The target was a bacterial DUF1667 domain-containing protein.

Target sequence: MKILTCIVCPVGCKIKIDEDGNIQGARCDRGVGFVKRELLSSERILTTTVKIEGGIVRVIPVKSSRPVSKNKLRDIVKRISNISVPAPINRGDVVYEDNDVKLVATRSVPEREDV

Starting minibinder sequence: NEFKKIAKKYVKKFKKVGEKEKLEDPTEKQVFNAIIINSGGFLFPKSKEDIKEVLKELKETLLNIQEILGGTPLFEKISKIAIKFISEVEKLLQ

A model of the two together, with the target as the first chain:
């Protein structure tokens, strides 16, 4: 038994999937399609943040350049939870890279001016 | 701007969850920071295209959190707030 929350459905249905793959709780066809895609996927684009120093904000949003195995997501997030990079960072810059992941900035973060 | 008002409301709700849960696990802190920043409140999108991209990134972030923390009380609290936020942003874009 697996339970997923549908994010494409405005109601936010809790969709249950039994051992035979039967889907219950979806109120629309888009919710059923969402769950099927999530169940078949072994990889996912990692979307997270990295600490940034000297920027107008304290963290920069990043995403992986390629899908990452779902079973590696937790370890990657843990590895990067305490790293920090200096501002400025431009959208598209590689913020972090190791053997498992290349993280690219999804937004620009300018350097903070001294006050 | 209507997006900024909506974003500020939901960022406040997310922050209240973080205060009550007293997050100590680094992984929980990391995913919690991701949902706050991808709610768009501090980078201020200026166009409908920017808001659509924020919405896409928010949905992707929520799916990441589901993979990492799915089935936990923290995820249940975050998902309820995030889904409502997504719904309000989608109405704004119509």
């Amino acid at each position: 038994m697996k339970i997923l929350t549908c994010i494409v459905c405005p109601v936010g249905c809790k969709i249950k999937i039994d051992e035979d793959g039967n889907i219950q709780g979806a109120r629309c066809d888009r919710g059923v399609g969402f769950v099927k895609r999530e169940l078949l996927s072994s990889e996912r684009i990692l979307t997270t943040t990295v600490k940034i120093e000297g920027g107008i904000v304290r963290v920069i949003p990043v995403k992986s350049s390629r899908p990452v195995s779902k079973n590696k997501l937790r370890d990657i997030v843990k590895r990067i939870s305490n790293i920090s990079v200096p501002a400025p960072i431009n959208r598209g810059d590689v913020v972090y890279e190791d053997n498992d992941v290349k993280l690219v900035a999804t937004r620009s973060v300018p350097e903070r001016e001294d006050v | 701007n209507e997006f900024k008002k909506i974003a500020k409301k939901y960022v406040k709700k997310f922050k209240k969850v973080g205060e009550k849960e007293k997050l100590e696990d680094p992984t929980e802190k990391q995913v919690f920071n991701a949902i706050i920043i991808n709610s768009g409140g501090f980078l201020f999108p200026k166009s409908k295209e920017d808001i659509k991209e924020v919405l896409k990134e928010l949905k992707e972030t929520l799916l990441n959190i589901q993979e990492i923390l799915g089935g936990t009380p923290l995820f249940e609290k975050i998902s309820k707030i995030a889904i409502k936020f997504i719904s309000e942003v989608e109405k704004l874009l119509q």

All structures and outcomes described here were computed predictions, and none was measured experimentally.

## Mutant 1

With Thr27→Ser and Ile83→Val in place, the binder appeared to match the starting design, the initial reference, in predicted affinity. In binder helix 2, serine only grazed the target, as threonine had. In helix 4, valine kept the contact with target Gly12 and added target Ile7 and Pro10, without evident benefit. Neither substitution was retained.

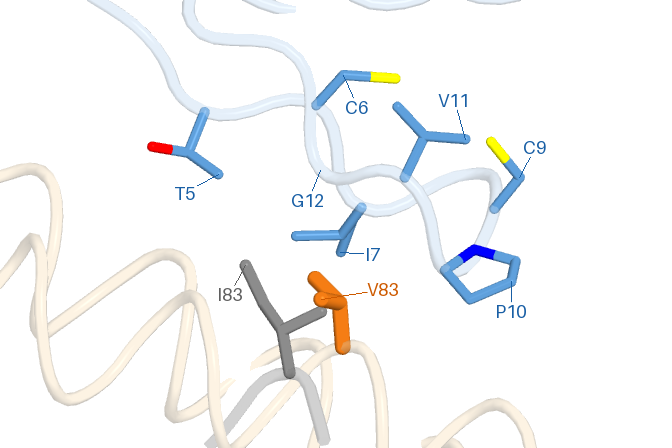
Ile83→Val, with the old side chain in gray, the new one in orange and target residues, including Ile7, Pro10 and Gly12, in blue. Dashes in these pictures mark polar contacts in a single prediction; a bond that most other predictions lack is treated as absent in the text.

## Mutant 2

Introducing Val54→Ile and Ile83→Glu decreased predicted affinity, and both were discarded. Position 54, in helix 3, had no persistent target contact with either residue. Glutamate only brushed target Gly12, where isoleucine had packed, and binder Leu62, Ile68 and Phe75 lost contacts. A charge may have been poorly suited to this largely nonpolar patch.

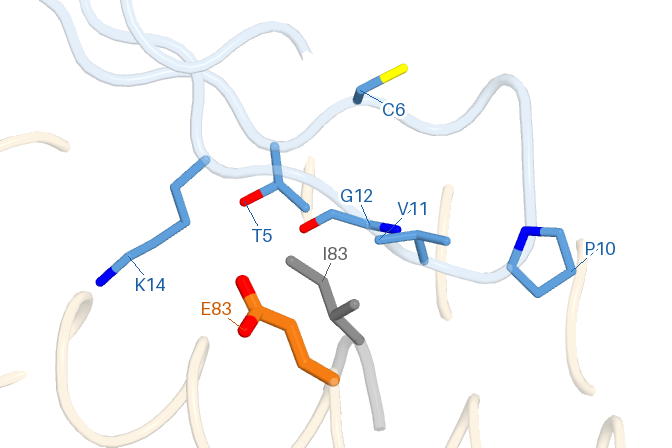
Ile83→Glu beside target Val11, Gly12 and Lys14.

## Mutant 3

When Glu57→Pro, Leu63→Tyr, Gln66→Leu and Glu67→Leu were introduced, the predicted verdict for binding was severe impairment, and the reference stood. The mutant could not be placed reliably on the target. The substitutions removed the acids that had paired with target Arg107 and Lys70, and proline may have distorted helix 3, but no single cause could be assigned.

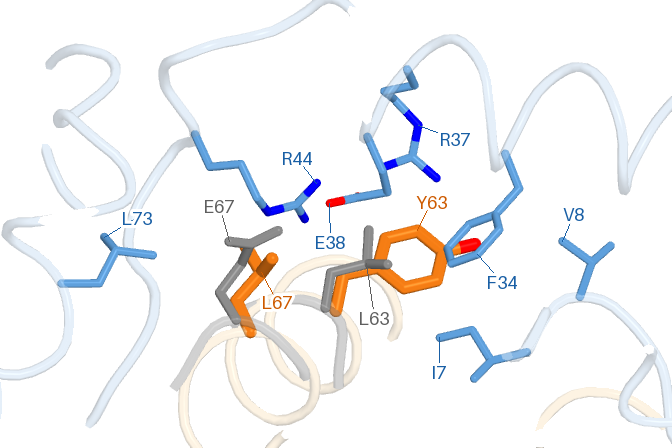
Leu63→Tyr and Glu67→Leu with target Ile7, Phe34, Arg44 and Leu73.

## Mutant 4

The mutant carrying Leu43→Met, Asn64→Tyr, Ile68→Lys and Ile83→Phe, modelled with the target, was seemingly a far weaker binder and was rejected. Its placement was too uncertain to define new contacts. In the reference, Asn64 had hydrogen-bonded to the backbone of target Ile45 and Thr47, and binder Ile68 had rested against target Leu73, Arg74 and Val77. Bulk or charge could have disturbed either site.

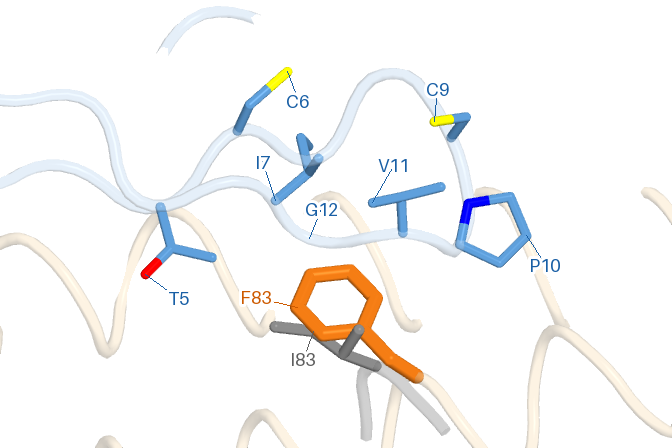
Ile83→Phe near target Ile7, Pro10 and Gly12.

## Mutant 5

Predicted affinity after Thr27→Phe, Ala34→Ile, Gly40→Leu and Phe42→Arg was essentially unchanged, so the reference was kept. Phe27 packed against target Val77, and binder Ile34 preserved the contact with target Thr48. Leu40 made no lasting contact, while Arg42 gave up phenylalanine's contact with target Val57. Gains and losses along binder helix 3 may also have offset one another.

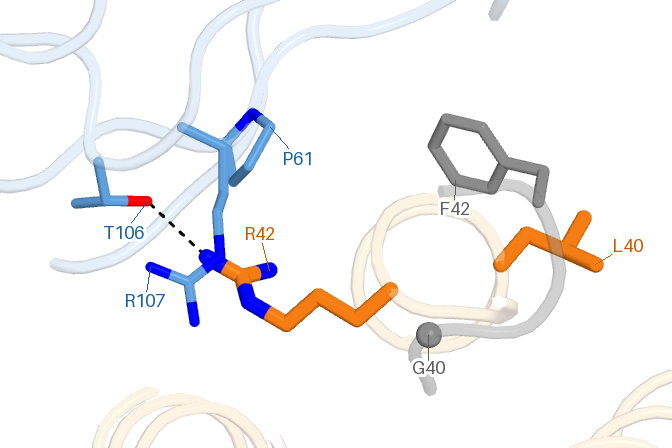
Phe42→Arg and Gly40→Leu with target Pro61, Thr106 and Arg107, the old binder being superimposed on the new pose.

## Mutant 6

The Gln30→His mutant was predicted to bind about as strongly as the reference and was not adopted. Histidine reproduced glutamine's hydrogen bonds to target Thr48 and the Thr49 backbone, and extended the packing on target Val77 and Ser81 to Ile80. Either polar side chain seemed able to serve this helix 2 site.

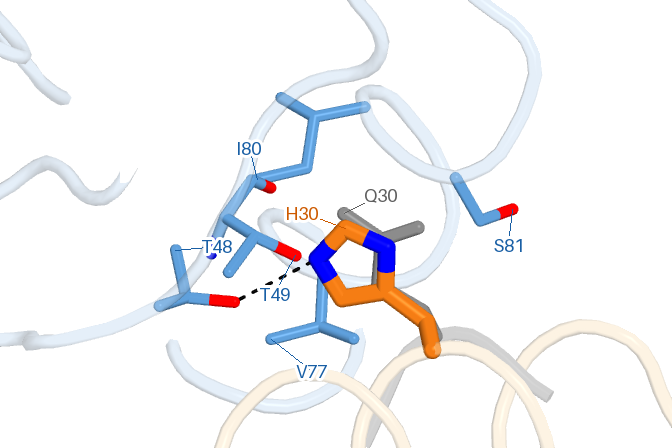
Gln30→His among target Thr48, Thr49, Val77, Ile80 and Ser81.

## Mutant 7

With Asn64→Tyr, Gln66→Arg, Glu76→Gln and Ser87→Trp in place, the modelled binder appeared to underperform the reference, which was retained. Arg66 formed a salt bridge with target Glu38 but approached the like charge of target Arg44. Binder positions 64 and 66 lost their hydrogen bonds to the target backbone, and position 76 lost its salt bridge with target Lys14. These costs plausibly outweighed new packing, such as that of tryptophan against target Pro10.

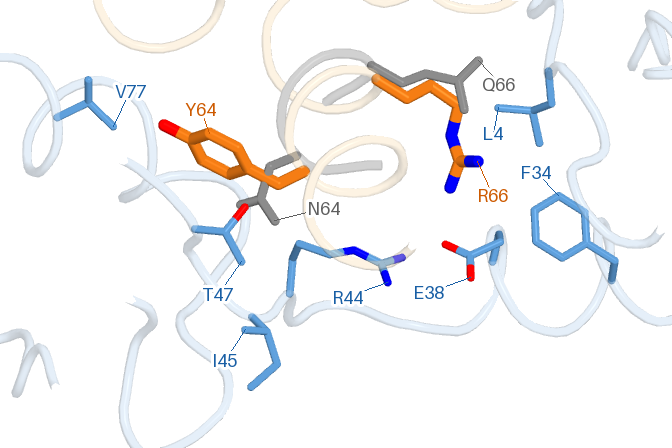
Asn64→Tyr and Gln66→Arg with target Leu4, Glu38, Arg44, Ile45 and Thr47.

## Mutant 8

Introducing Thr27→Val increased predicted affinity, and this mutant became the reference. Threonine had only skimmed target Arg74, Val77 and Lys78, whereas valine packed against target Arg74 and Lys78. Replacing a hydroxyl with a methyl group probably suited the aliphatic stems of these basic residues. Elsewhere, binder Glu53 gained a salt bridge with target Lys63, and binder Glu60 and Thr61 engaged target Thr47.

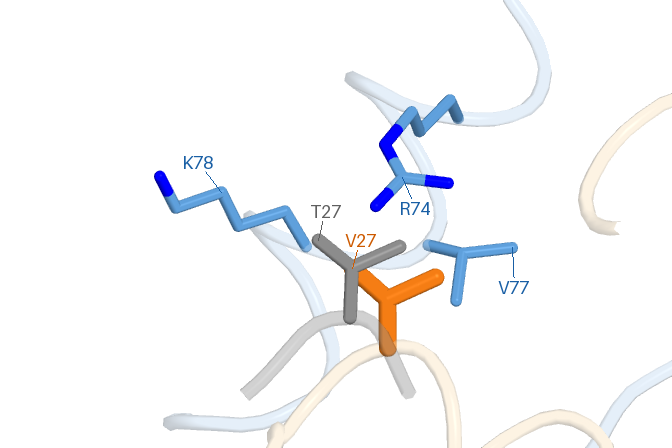
Thr27→Val beside target Arg74, Val77 and Lys78.

## Mutant 9

When Val27→Phe, Ile68→Leu, Leu69→Asn and Ser87→Glu were introduced, the computed result was a large impairment of binding, and none was kept. The substituted positions preserved their contacts, and phenylalanine also reached target Val77. Binder Ile37 and Glu60 lost their packing against target Thr49 and Thr47, respectively, but the contacts did not readily explain so large a decline.

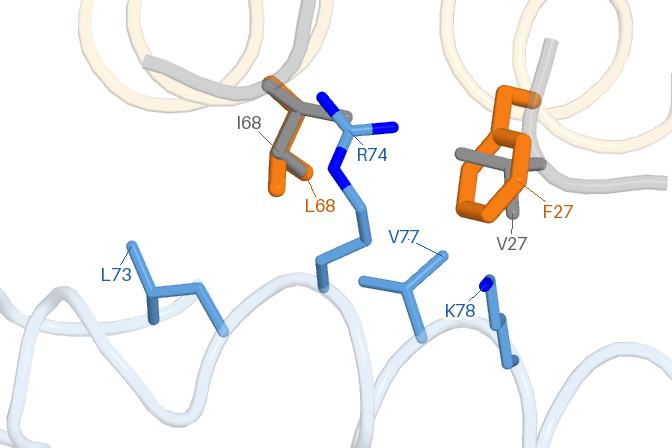
Ile68→Leu and Val27→Phe with target Leu73, Arg74, Val77 and Lys78.

## Mutant 10

The mutant carrying Asn38→Tyr and Lys56→Gln, modelled in complex with the target, was seemingly a stronger binder and became the reference. Asparagine had scarcely reached the target from helix 2. Tyrosine lay against target strand residues Thr47, Thr48 and Pro61 and hydrogen-bonded to the backbone of target Val62. Binder Glu53 and Glu57 gained salt bridges with target Arg91 and Lys63, respectively. Position 56 made no stable contact before or after, so tyrosine was the likelier contributor, although it was not tested alone.

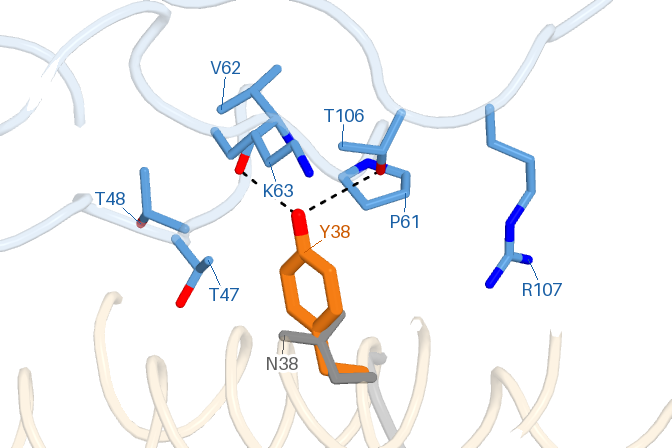
Asn38→Tyr among target Thr47, Thr48, Pro61 and Val62.

## Mutant 11

Predicted affinity after Tyr38→Asp and Glu67→Met was greatly reduced, and both were dropped. Aspartate retained neither the packing nor the hydrogen bond of tyrosine. Methionine still touched target Lys70 and Leu73 but could not form a salt bridge with the lysine. Either loss could have contributed.

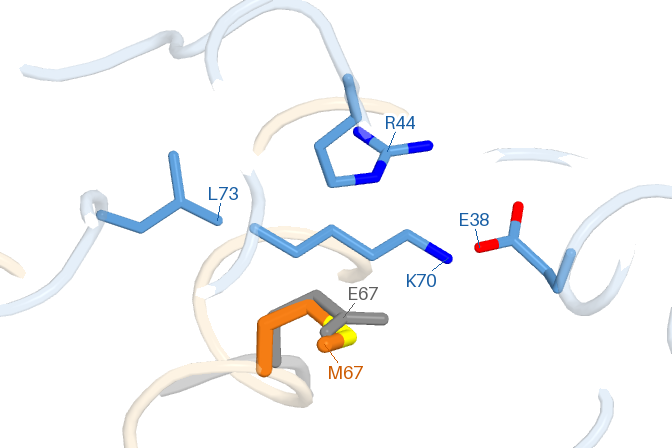
Glu67→Met near target Glu38, Arg44, Lys70 and Leu73.

## Mutant 12

The Gln30→Asn mutant was expected to bind about as strongly as the reference, which remained in place. The shorter amide kept the hydrogen bonds to target Thr48 and Thr49 but no longer packed against target Ser81, which instead bonded to the backbone of binder Pro26. Binder Ile37 and Tyr38 lost some packing, apparently at little net cost.

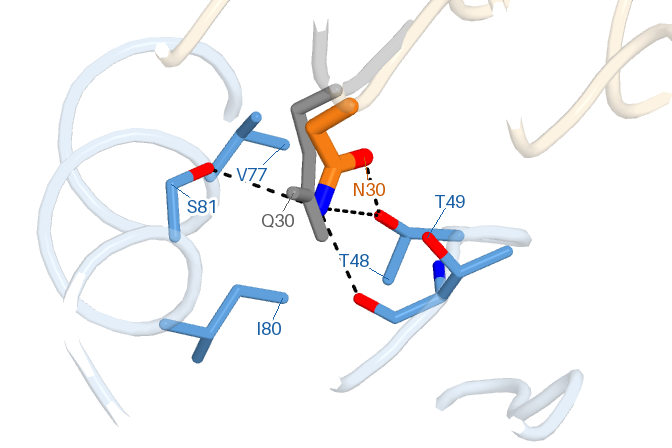
Gln30→Asn with target Thr48, Thr49, Val77 and Ser81.

## Mutant 13

With Gln30→Asn, Phe32→Met, Ile37→Asn and Gly40→Glu in place, the binder was predicted to outbind the reference, and all were carried forward. Asn30 behaved as in mutant 12, Met32 had no persistent contact, and Glu40 only grazed target Arg107. Binder Asn37 stayed against target Thr49, relinquished target Val59 and Pro61, and bonded through its backbone to target Arg107. Binder Asn33 now packed against target Thr49 and Val59. Since Gln30→Asn alone had been neutral, the gain presumably required at least one other substitution, perhaps through a reseating of helix 2.

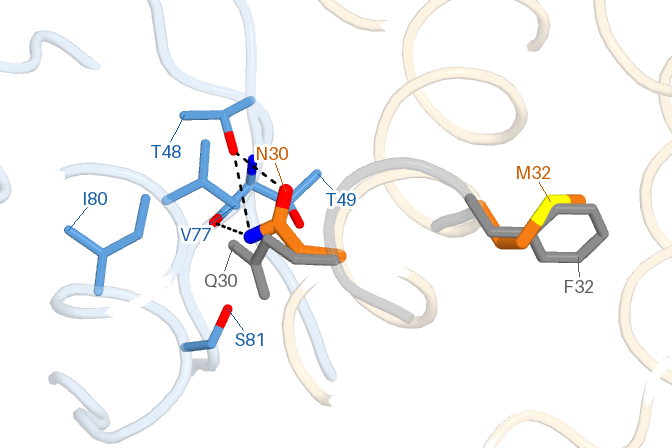
Gln30→Asn and Phe32→Met with target Thr48, Thr49, Val77 and Ser81.

## Mutant 14

Introducing Ala34→Ile and Gln66→Glu sharply decreased predicted affinity, and neither was retained. Both positions kept their contacts, and glutamate added a hydrogen bond to target Thr5. However, binder Asn30 lost its bonds to target Thr48 and Thr49, and binder Pro26 lost its bond to target Ser81. Isoleucine may have crowded this network, but it had been tolerated in the different background of mutant 5, and an effect of the new charge could not be excluded.

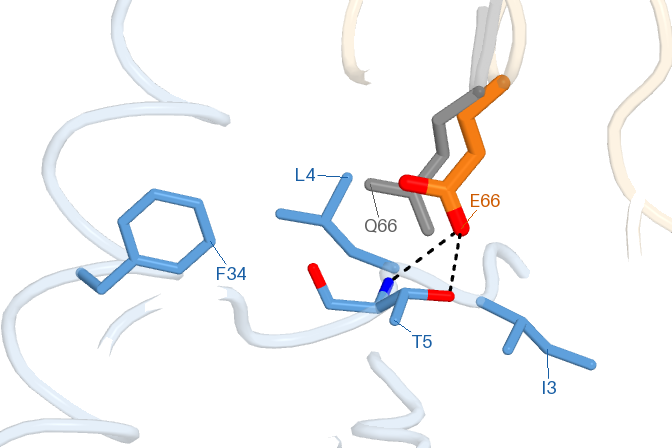
Gln66→Glu beside target Ile3, Leu4, Thr5 and Phe34.

## Mutant 15

When Val27→Met and Asn37→His were introduced, the predicted verdict for binding was impairment, leaving the reference unchanged. Methionine reached target Arg74 and Val77 as well as Lys78, but neighbouring binder Asp25 and Pro26 lost their polar links to target Arg74 and Ser81. Histidine gained packing against target Val59, while the backbone hydrogen bond to target Arg107 disappeared. The larger side chains seemed to add packing at the expense of polar contacts.

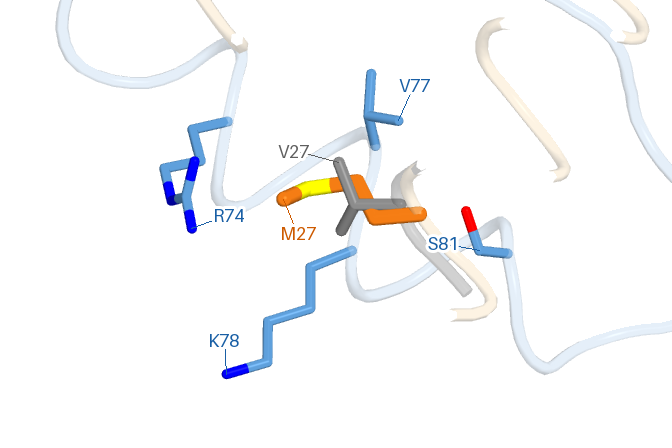
Val27→Met with target Arg74, Val77, Lys78 and Ser81.

## Mutant 16

The mutant carrying Tyr38→Ala, Leu63→Lys, Gln66→Glu and Ser87→Lys was, as modelled, a much weaker binder and was discarded. Alanine lost all of tyrosine's contacts. Binder Lys63 paired with target Glu38, but abandoned target Ile7 and lay near the like charge of target Arg44. Positions 66 and 87 kept their partners, whereas binder Asp25, Glu53 and Glu57 lost salt bridges. Together with mutant 11, this suggested a need for Tyr38, without isolating its effect.

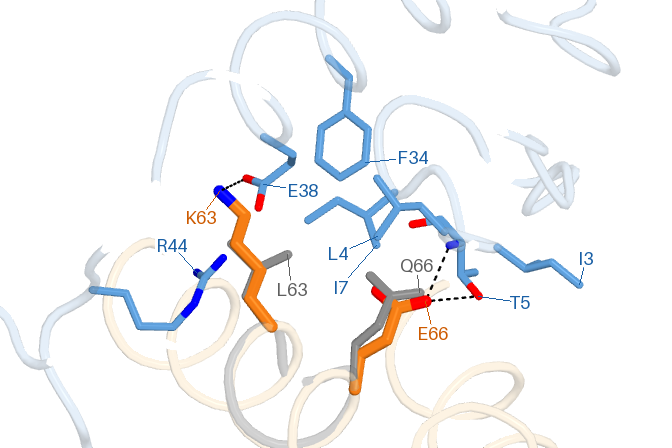
Leu63→Lys and Gln66→Glu with target Thr5, Ile7, Phe34, Glu38 and Arg44.

## Mutant 17

Computed affinity after Asn33→Gln and Asn64→Tyr was greatly reduced, and the reference stood. Glutamine gained a hydrogen bond to target Thr49. Tyrosine packed along target Arg44, Leu46, Thr47 and Thr48 but lacked asparagine's hydrogen bonds to target Thr47 and the Ile45 backbone. Every mutant containing Tyr64 fared poorly, which suggested that packing could not replace these bonds, although other substitutions were always present.

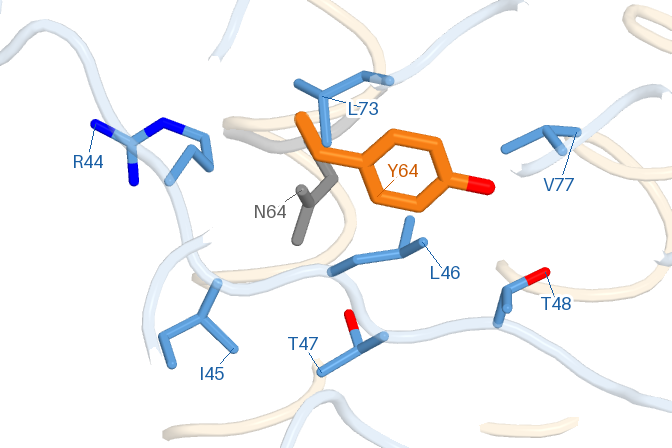
Asn64→Tyr along target Arg44, Ile45, Leu46, Thr47 and Thr48.

## Mutant 18

The mutant with Leu63→Trp and Ile68→Thr was predicted to bind less strongly and was not adopted. Tryptophan contacted target Ile7, Phe34 and Arg44, just as leucine had. The smaller, more polar threonine kept target Leu73 and Arg74 but lost Val77. Reduced hydrophobic coverage of this target helix was a plausible cause, although tryptophan's bulk may also have mattered.

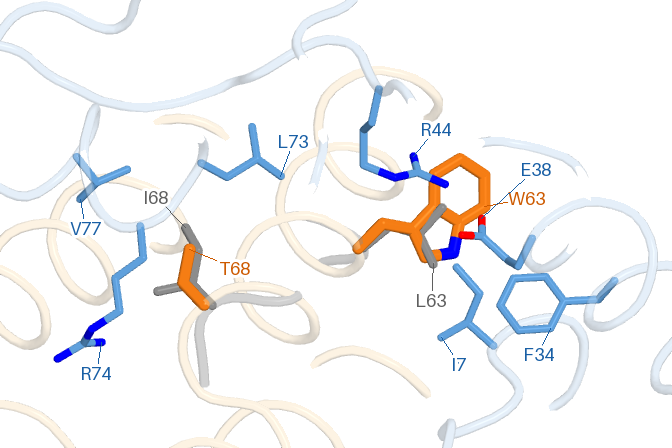
Leu63→Trp and Ile68→Thr with target Ile7, Phe34, Arg44, Leu73, Arg74 and Val77.

## Final design and predicted preferences

Mutant 13 was the best design overall and was predicted to bind far better than the starting design. It carried Thr27→Val, Gln30→Asn, Phe32→Met, Ile37→Asn, Asn38→Tyr, Gly40→Glu and Lys56→Gln.

Final sequence: NEFKKIAKKYVKKFKKVGEKEKLEDPVEKNVMNAIINYSEGFLFPKSKEDIKEVLQELKETLLNIQEILGGTPLFEKISKIAIKFISEVEKLLQ

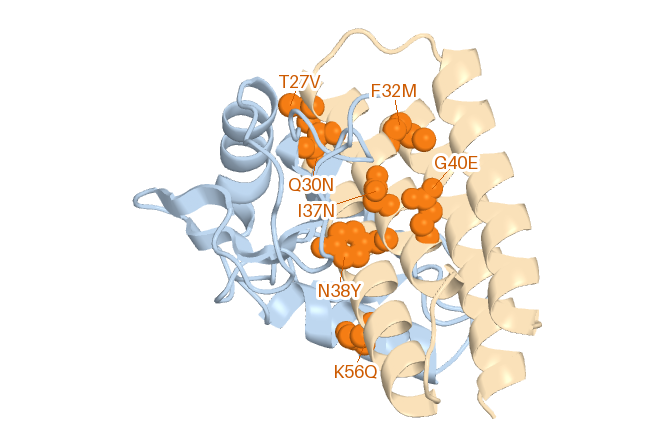
The whole final complex, with the target in pale blue, the binder in pale orange and side chains that differ from the start as orange spheres.

On binder helix 2, the predictions favored a compact nonpolar valine at position 27 against target Lys78, the only improvement traced to a single substitution. They also favored tyrosine at 38, with packing against target Thr47 and Pro61 and hydrogen bonds to target Val62 and Thr106. Position 30 accepted glutamine, histidine or asparagine, each bonding to target Thr48 and Thr49. The best design had alanine at 34 and asparagines at 33 and 37, although their separate contributions were unresolved.

On binder helix 3, the favored pattern combined amides at 64 and 66, bonded to the target backbone at Ile45 and Thr5, with aliphatic residues at 63 and 68, covering target Ile7 and Phe34 and target Leu73 and Val77, respectively. Binder acids at 25, 53, 57, 60, 67 and 76 complemented the target's arginines and lysines. On helix 4, either isoleucine or valine suited position 83.

The predictions disfavored combinations that removed Tyr38, put tyrosine at 64, or placed charged or polar residues at 63, 68 or 83. Added packing was generally a poor exchange for established hydrogen bonds and salt bridges.